Q: The target is a DUF3592 domain-containing protein from Granulicella, and the binder is an 84-residue minibinder. Every structure and every effect on binding discussed here comes from computer prediction, not from measurement.
Target sequence: MSVFSLVDFFPRFLRSRKREAALKLAANWPVLTAKLLTSIVVPKDIAAEEGSVLQAMQVESAYYFTLDGNYYGGHARSIPLSDSEAHRLVPQLAEDTPIQIRYNPQNPDETHTFATDNPGFPYVIWPM
Starting binder, the first baseline: SDDITPSASAERDEDGILTVTATLTDADGNTTTVTAEKEVDLDEDEPTVVERLVTNEDGDTEKVKVSVSEIDGPDEYAFLITVN

Predicted complex (target, then binder):
Amino acid sequence: MSVFSLVDFFPRFLRSRKREAALKLAANWPVLTAKLLTSIVVPKDIAAEEGSVLQAMQVESAYYFTLDGNYYGGHARSIPLSDSEAHRLVPQLAEDTPIQIRYNPQNPDETHTFATDNPGFPYVIWPM
Amino acid sequence: SDDITPSASAERDEDGILTVTATLTDADGNTTTVTAEKEVDLDEDEPTVVERLVTNEDGDTEKVKVSVSEIDGPDEYAFLITVN
Repeated sequence: MSVFSLVDFFPRFLRSRKREAALKLAANWPVLTAKLLTSIVVPKDIAAEEGSVLQAMQVESAYYFTLDGNYYGGHARSIPLSDSEAHRLVPQLAEDTPIQIRYNPQNPDETHTFATDNPGFPYVIWPM
Repeated sequence: SDDITPSASAERDEDGILTVTATLTDADGNTTTVTAEKEVDLDEDEPTVVERLVTNEDGDTEKVKVSVSEIDGPDEYAFLITVN
């Protein structure tokens, strides 16, 4: 079994309004540098056709930041990856590794991570 | 196991139909191309997977699966390709 991961871009119109609106809203939030706490490899089984499954992995990272003396946290996740690529990445994600995050100033428990904010981060972030 | 060079692209139309194209090029320059379409709801926070059976240079049948994930914004897709 051969497994390959890659990223590519094509310009086009977006039709979905809900995801587009959520990304646009978070894109206006302030950016700050949070710090990683933990990163783990988790299974990411993705439904395919006729009950078939693509068995992938995902790196999930917890992070924290402070605002006005209060601690806040959030999570980031990678795009789906091969098992070998996911496990290769975890050693690069030590505690206190910086990650750029955006937070809702009206509710800092609401956070978002953009891949474009993190071009040097060890994995490609899949926004949540 | 070898020197496969993958490429992939995706496009979603106004009706929510995602068209995915993936090309696998071996070390000798032989290509295998997969094109598939699937209706998707990108408001859902899950990747979309398409799959096709293809015949390689040796005449063997292989299943190619392409996982497609939208990243930060429009027209930004990431891919995971498996061949078995």
Assume p.Asp13Leu, in strand 1, and p.Asp43Glu, in a loop, were introduced together. Is binding to the target predicted to drop?

A: Yes, it's predicted to drop sharply, so the baseline stays as it is. Baseline Asp43 lies against the target's Lys18, and its side chain hydrogen-bonds to the backbone of the target's Arg19. In the mutant, the model no longer places the binder with confidence. Glutamate keeps the negative charge, so charge alone may not be enough at 43; the longer side chain may fit less well. Asp13 has no steady target contact, so its share is unclear.

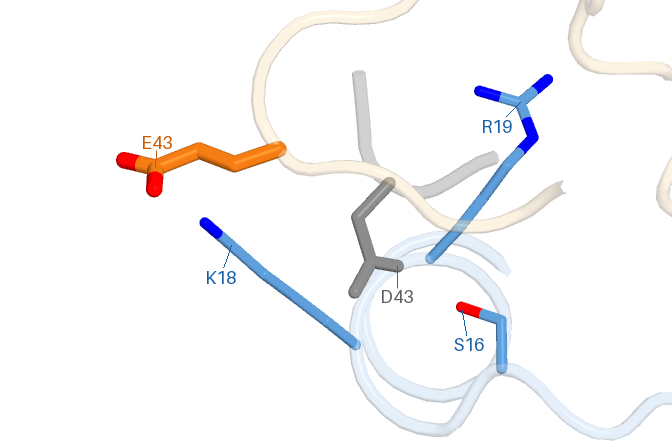
Close-up of p.Asp43Glu laid onto the earlier design's pose, with the old side chain gray, the new one orange and the target's Ser16, Lys18 and Arg19 blue. In every panel, a dashed line is a polar contact in that particular model; only those that persist from model to model count as bonds in the text.

Q: Would p.Gly73Lys, in a loop, plus p.Tyr77Asp, in strand 6, be a step backward for this binder?

A: Yes, binding is predicted to worsen by a large margin, and the baseline is kept. Neither original residue has a steady contact with the target, and the mutant has no reliable predicted placement, so the contacts don't explain the loss. One possibility is that trading an aromatic ring for a charge at 77 disturbs the binder itself.

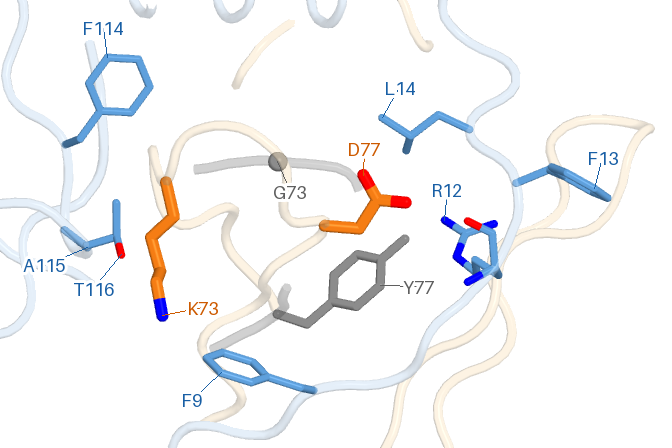
Close-up of p.Tyr77Asp and p.Gly73Lys laid onto the earlier design's pose, near the target's Arg12, Phe13, Phe114 and Ala115.

Q: Take p.Pro47Ala, in a loop, with p.Glu51Ile, in strand 4. Does the double mutant still hold onto the target as well as before?

A: No, it's predicted to hold on far less well; the baseline is unchanged. Pro47 touches the target's Lys44, Ile46, Pro80 and Trp126, and alanine offers less surface to cover them. The Glu51 side chain hydrogen-bonds to the backbone of the target's Glu49, despite the like charge nearby, and isoleucine can't replace that bond. Either loss could matter, and the pair doesn't separate them.

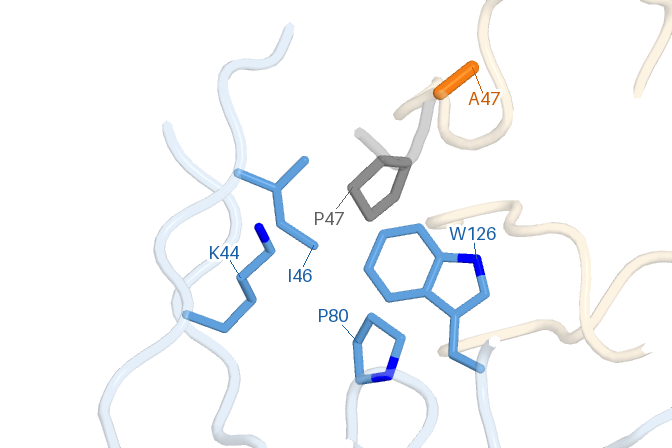
Close-up of p.Pro47Ala laid onto the earlier design's pose, with the target's Lys44, Ile46, Pro80 and Trp126.

Q: I was wondering whether you might tell me if p.Glu14Asp with p.Asp45Glu, both in loops, makes this a weaker binder of the target.

A: Not weaker; stronger, by prediction. Both mutations are carried forward into a new baseline. The contacts don't really account for the gain: Asp45 has a salt bridge with the target's Arg77, whereas Glu45 loses it and rests against the target's Met128 instead. Binder Glu51 also loses its contact with the target's Glu49. Residue 14 has no steady target contact before or after.

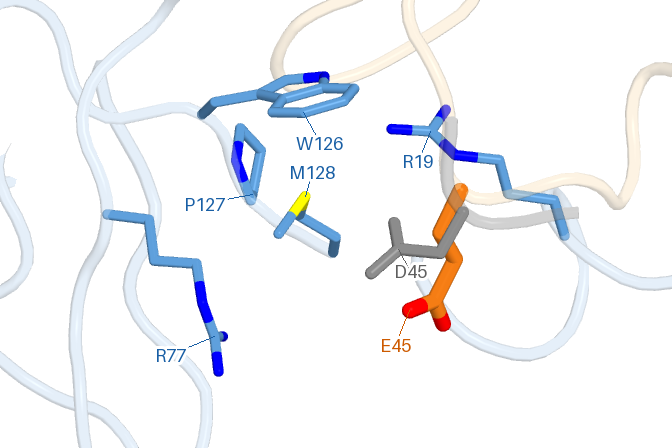
Close-up of p.Asp45Glu with the target's Arg77, Trp126, Pro127 and Met128.

Q: Next come p.Asp43Thr and p.Asp72Glu, again both in loops. Would you keep the mutant or drop it?

A: Drop it; binding is predicted to suffer badly. Asp43 has the same Lys18 and Arg19 contacts as before, and threonine lacks its charge. Asp72 sits against the target's Phe114, Ala115 and Thr116, its side chain hydrogen-bonded to the backbone of the last two. Glutamate keeps the charge but is longer, which may not suit that spot. With no confident placement for the mutant, the blame can't be divided.

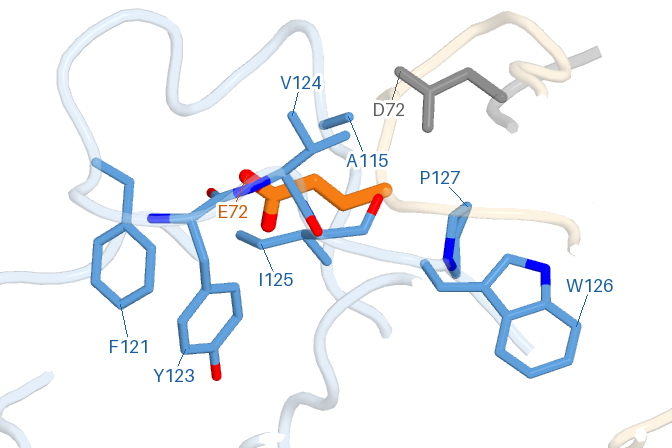
Close-up of p.Asp72Glu laid onto the earlier design's pose, with the target's Ala115, Tyr123, Ile125 and Trp126.

Q: Is the interaction with the target likely to be reinforced by p.Leu42Arg, in a loop, and p.Glu70Leu, in strand 5?

A: No, it's likely to be badly undermined, according to the prediction, so the baseline stands. Glu70 has a salt bridge with the target's Arg19. Leu70 can't form one, though it touches the target's Arg15 and keeps the backbone hydrogen bonds to Arg19 and Trp126. Arg42 lands near the target's Arg17, a like charge, where Leu42 makes only slight contact with the target. The electrostatics probably hurt at both positions. The binder also shifts, and Lys65 loses its hydrogen bond to the target's Ser52, while Glu51 gains one to the backbone of Glu49.

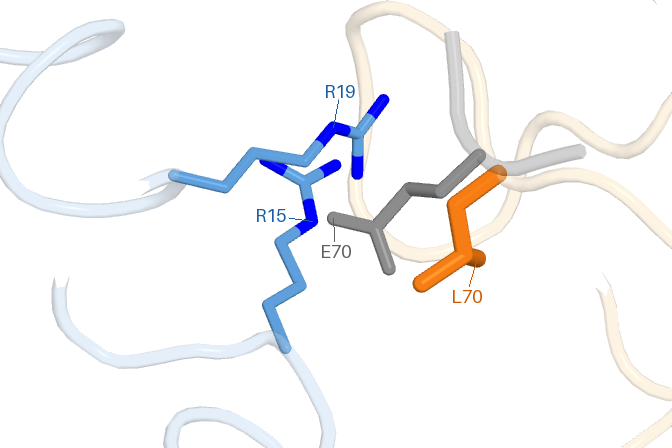
Close-up of p.Glu70Leu with the target's Arg15 and Arg19.

Q: Assume p.Asp43Gly and p.Val50Ile, the latter in strand 4, were introduced. Is binding to the target predicted to drop?

A: Yes, it's predicted to drop a long way, and neither mutation is kept. Glycine has no side chain with which to reach Lys18 or the Arg19 backbone on the target, which may be part of the problem. Val50 has no steady target contact, so nothing in the contacts shows what isoleucine does there. The mutant's placement is not confident.

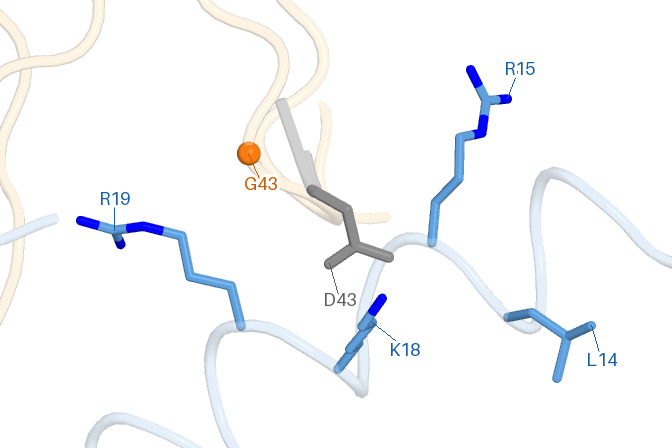
Close-up of p.Asp43Gly laid onto the earlier design's pose, with the target's Arg15, Lys18 and Arg19.

Q: Would p.Asp43Gly combined with p.Ile71Pro, in a loop, be a step backward for this binder?

A: Yes, binding is predicted to become much worse, and the baseline remains. Asp43 loses its side chain again. Ile71 rests on the target's Pro127 and makes a backbone hydrogen bond to Arg19; proline, with its ring tied into the backbone, probably can't do the same job. The model gives no dependable placement, so the two effects stay entangled.

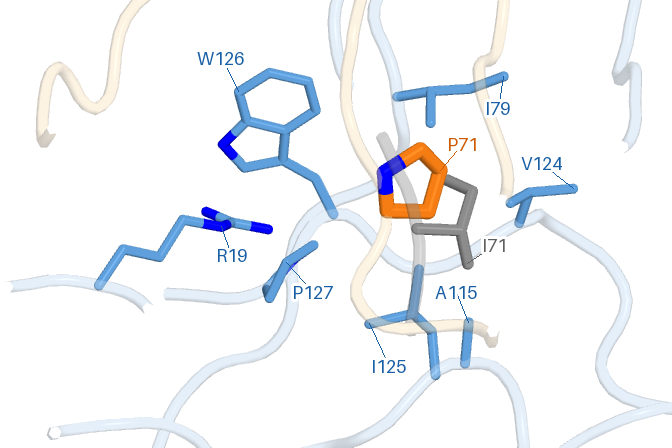
Close-up of p.Ile71Pro with the target's Arg19, Val124, Trp126 and Pro127.

Q: Now p.Glu39Lys, in strand 3, and p.Arg52Met, in strand 4. Does this mutant still hold onto the target as well as before?

A: No, it's predicted to hold on much less well, so the baseline is untouched. Glu39 forms a salt bridge with the target's Arg15. Lysine reverses the charge, so attraction would likely turn into repulsion. Arg52 has no steady target contact in the current baseline, and the effect of methionine there can't be read from the contacts.

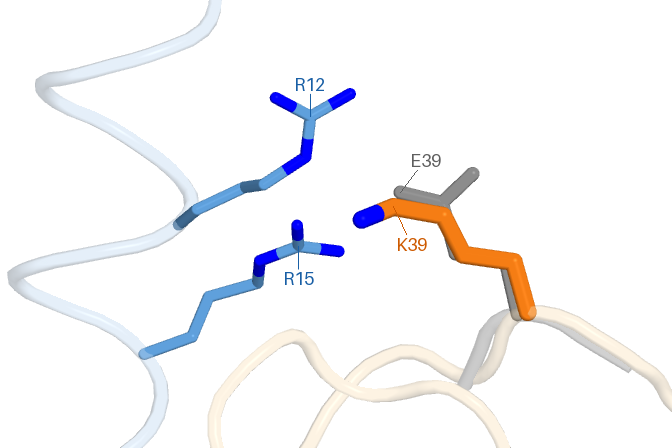
Close-up of p.Glu39Lys laid onto the earlier design's pose, with the target's Arg12 and Arg15.

Q: I was wondering whether you might tell me if p.Ser69Leu plus p.Glu70Tyr, neighbors in strand 5, makes this a weaker binder of the target.

A: Yes, a much weaker binder, by prediction; both mutations are discarded. Ser69 is a small residue against the target's Trp126, and leucine is bulkier. Glu70 has its salt bridge with the target's Arg19, which uncharged tyrosine can't form. Losing that charge pair is a likely factor, but the mutant has no confident placement and the pair isn't tested separately.

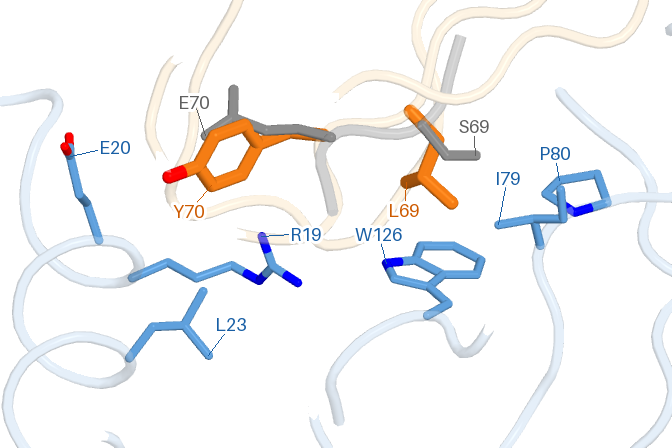
Close-up of p.Ser69Leu and p.Glu70Tyr with the target's Arg19, Leu23, Pro80 and Trp126.

Q: For p.Asp15Glu, in a loop, and p.Glu39Asn, in strand 3, would you keep the mutant or drop it?

A: Drop it; binding is predicted to suffer, plainly though not drastically. Asp15 lies against the target's Arg12, and Glu15 has no steady contact. Asn39 is uncharged and loses the salt bridge with the target's Arg15. Less attraction to the target's arginines would fit the result.

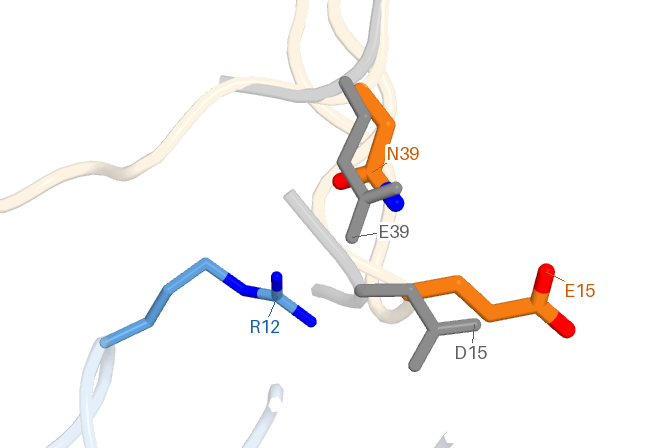
Close-up of p.Asp15Glu and p.Glu39Asn, with the old binder laid onto the new pose and the target's Arg12 shown.

Q: Is the interaction with the target likely to be reinforced by p.Asp43Ser and p.Val49Leu, the latter in strand 4?

A: No, it's likely to be severely undermined, the model predicts, and the baseline holds. Serine is polar but lacks the charge that Asp43 presents beside the target's Lys18. Val49 covers the target's Ile46, Ala48 and Leu54. Leucine is just as nonpolar, so if it contributes to the loss, its larger size is the likelier reason. No confident placement is available to settle the matter.

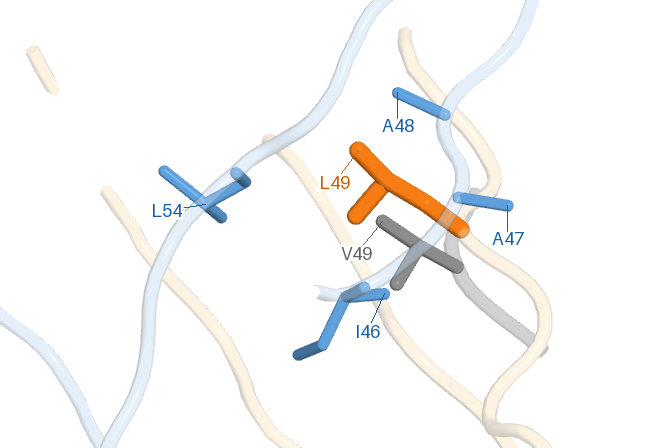
Close-up of p.Val49Leu with the target's Ile46, Ala47, Ala48 and Leu54.

Q: Assume p.Glu39Gln and p.Leu42Phe were introduced. Is binding to the target predicted to drop?

A: Yes, it's predicted to drop steeply, so neither is adopted. Glutamine is close to glutamate in size but uncharged, and the salt bridge with the target's Arg15 disappears, which probably costs binding. Phe42 finds no steady target contact. The binder also shifts: Pro47 loses the target's Lys44 and Lys65 loses its hydrogen bond to Ser52, while Glu51 gains contact with Glu49.

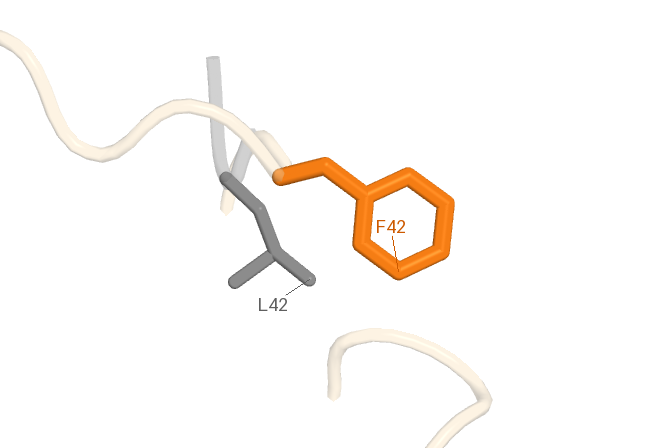
Close-up of p.Leu42Phe, with the old binder laid onto the new pose and no target residue close enough to be drawn.

Q: Would p.Gly16Asp, in strand 2, and p.Asp75Asn, in a loop, be a step backward for this binder?

A: No, a step forward, by prediction, and both mutations join the baseline. Gly16 has no steady target contact, whereas Asp16 touches the target's Arg15 and forms a salt bridge with its Arg17. Elsewhere, the binder's Arg12 gains a salt bridge with the target's Glu20. The added negative charge beside arginines is a plausible reason for the gain. Residue 75 has no steady target contact either way, so its part is unknown.

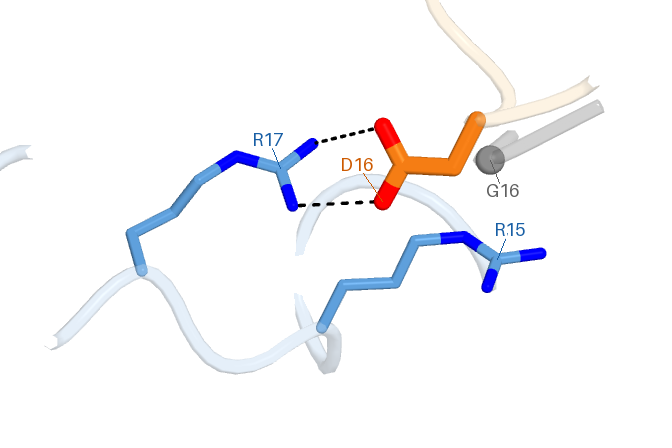
Close-up of p.Gly16Asp with the target's Arg15 and Arg17.

Q: Consider p.Arg12Glu, in strand 1, with p.Val49Phe, in strand 4. Does this mutant still hold onto the target as well as before?

A: No, it's predicted to hold on far less well, and the baseline stays put. Arg12 now pairs with the target's Glu20, and glutamate would set like charges against each other. Phenylalanine is much larger than the valine that covers Ile46, Ala48 and Leu54 on the target. Either change could be harmful, but the uncertain placement doesn't show which one dominates.

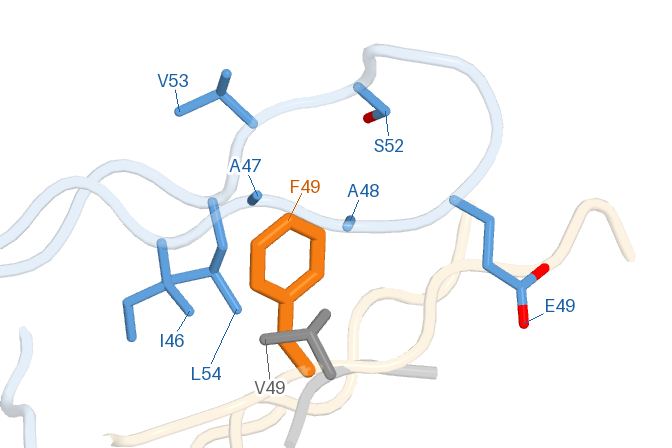
Close-up of p.Val49Phe laid onto the earlier design's pose, with the target's Ile46, Ala48, Val53 and Leu54.

Q: I was wondering whether you might tell me if p.Lys65Tyr, in strand 5, and p.Ile71Leu, in a loop, makes this a weaker binder of the target.

A: Yes, a far weaker binder, by prediction, so both are left out. Lys65 hydrogen-bonds to the target's Ser52 and to the backbone of Val53. Tyr65 loses both bonds, though it touches Ala48 and Leu54. Leu71 keeps the backbone hydrogen bond to Arg19 but swaps Pro127 for Val124. The binder shifts as well, and Asp16 and Glu39 lose their salt bridges with the target's Arg17 and Arg15. Those lost charge pairs probably contribute.

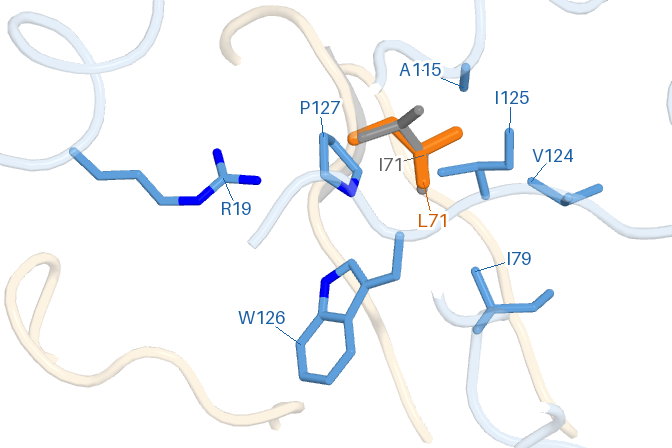
Close-up of p.Ile71Leu with the target's Arg19, Val124, Trp126 and Pro127.

Q: Which design ranks best overall, then?

A: The baseline carrying p.Glu14Asp, p.Asp45Glu, p.Gly16Asp and p.Asp75Asn. It is predicted to bind far better than the starting design, with a confidently modelled interface.
Best design: SDDITPSASAERDDDDILTVTATLTDADGNTTTVTAEKEVDLDEEEPTVVERLVTNEDGDTEKVKVSVSEIDGPNEYAFLITVN

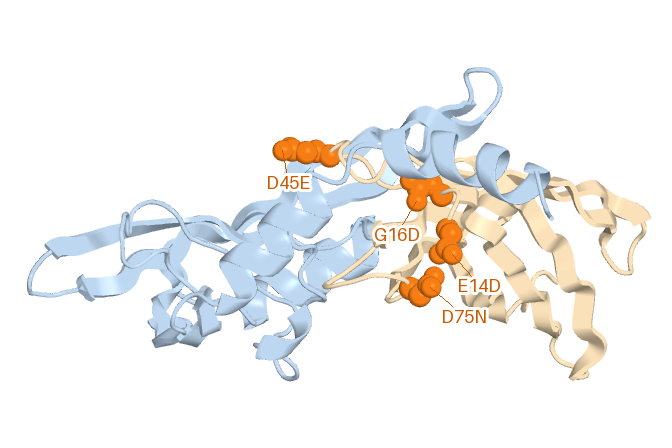
The whole final complex, with the target pale blue, the binder pale orange and the side chains that differ from the start as orange spheres.

Q: What does this target want from a binder?

A: The predictions favor negative charge facing the target's basic stretch, Arg15 to Arg19. Glu39 and Glu70 are best left acidic: none of their replacements, all uncharged or positive, does well. Asp16 appears helpful, though it arrives together with p.Asp75Asn. Asp43 looks exacting, since glutamate, threonine, glycine and serine all come with large predicted losses, always alongside a second mutation. Asp15 and Asp72 also seem better short, as glutamate fares worse in the one pair tested at each.

Positive charge belongs elsewhere: Arg12 near the target's Glu20, and Lys65 near Ser52 and Val53. Around the target's Ile46, Ala48 and Leu54, the favored side chain is nonpolar and compact; Val49 outranks leucine and phenylalanine. Pro47 and Ile71 are best kept for their nonpolar contacts, and Ser69 for its small size against Trp126. At 45, glutamate is preferred to aspartate, for reasons the contacts leave open.

What to avoid is placing positive charge near the target's arginines, removing the acids that pair with them, or enlarging tightly placed side chains. Because every mutant carries two mutations, each of these single-position lessons remains an inference.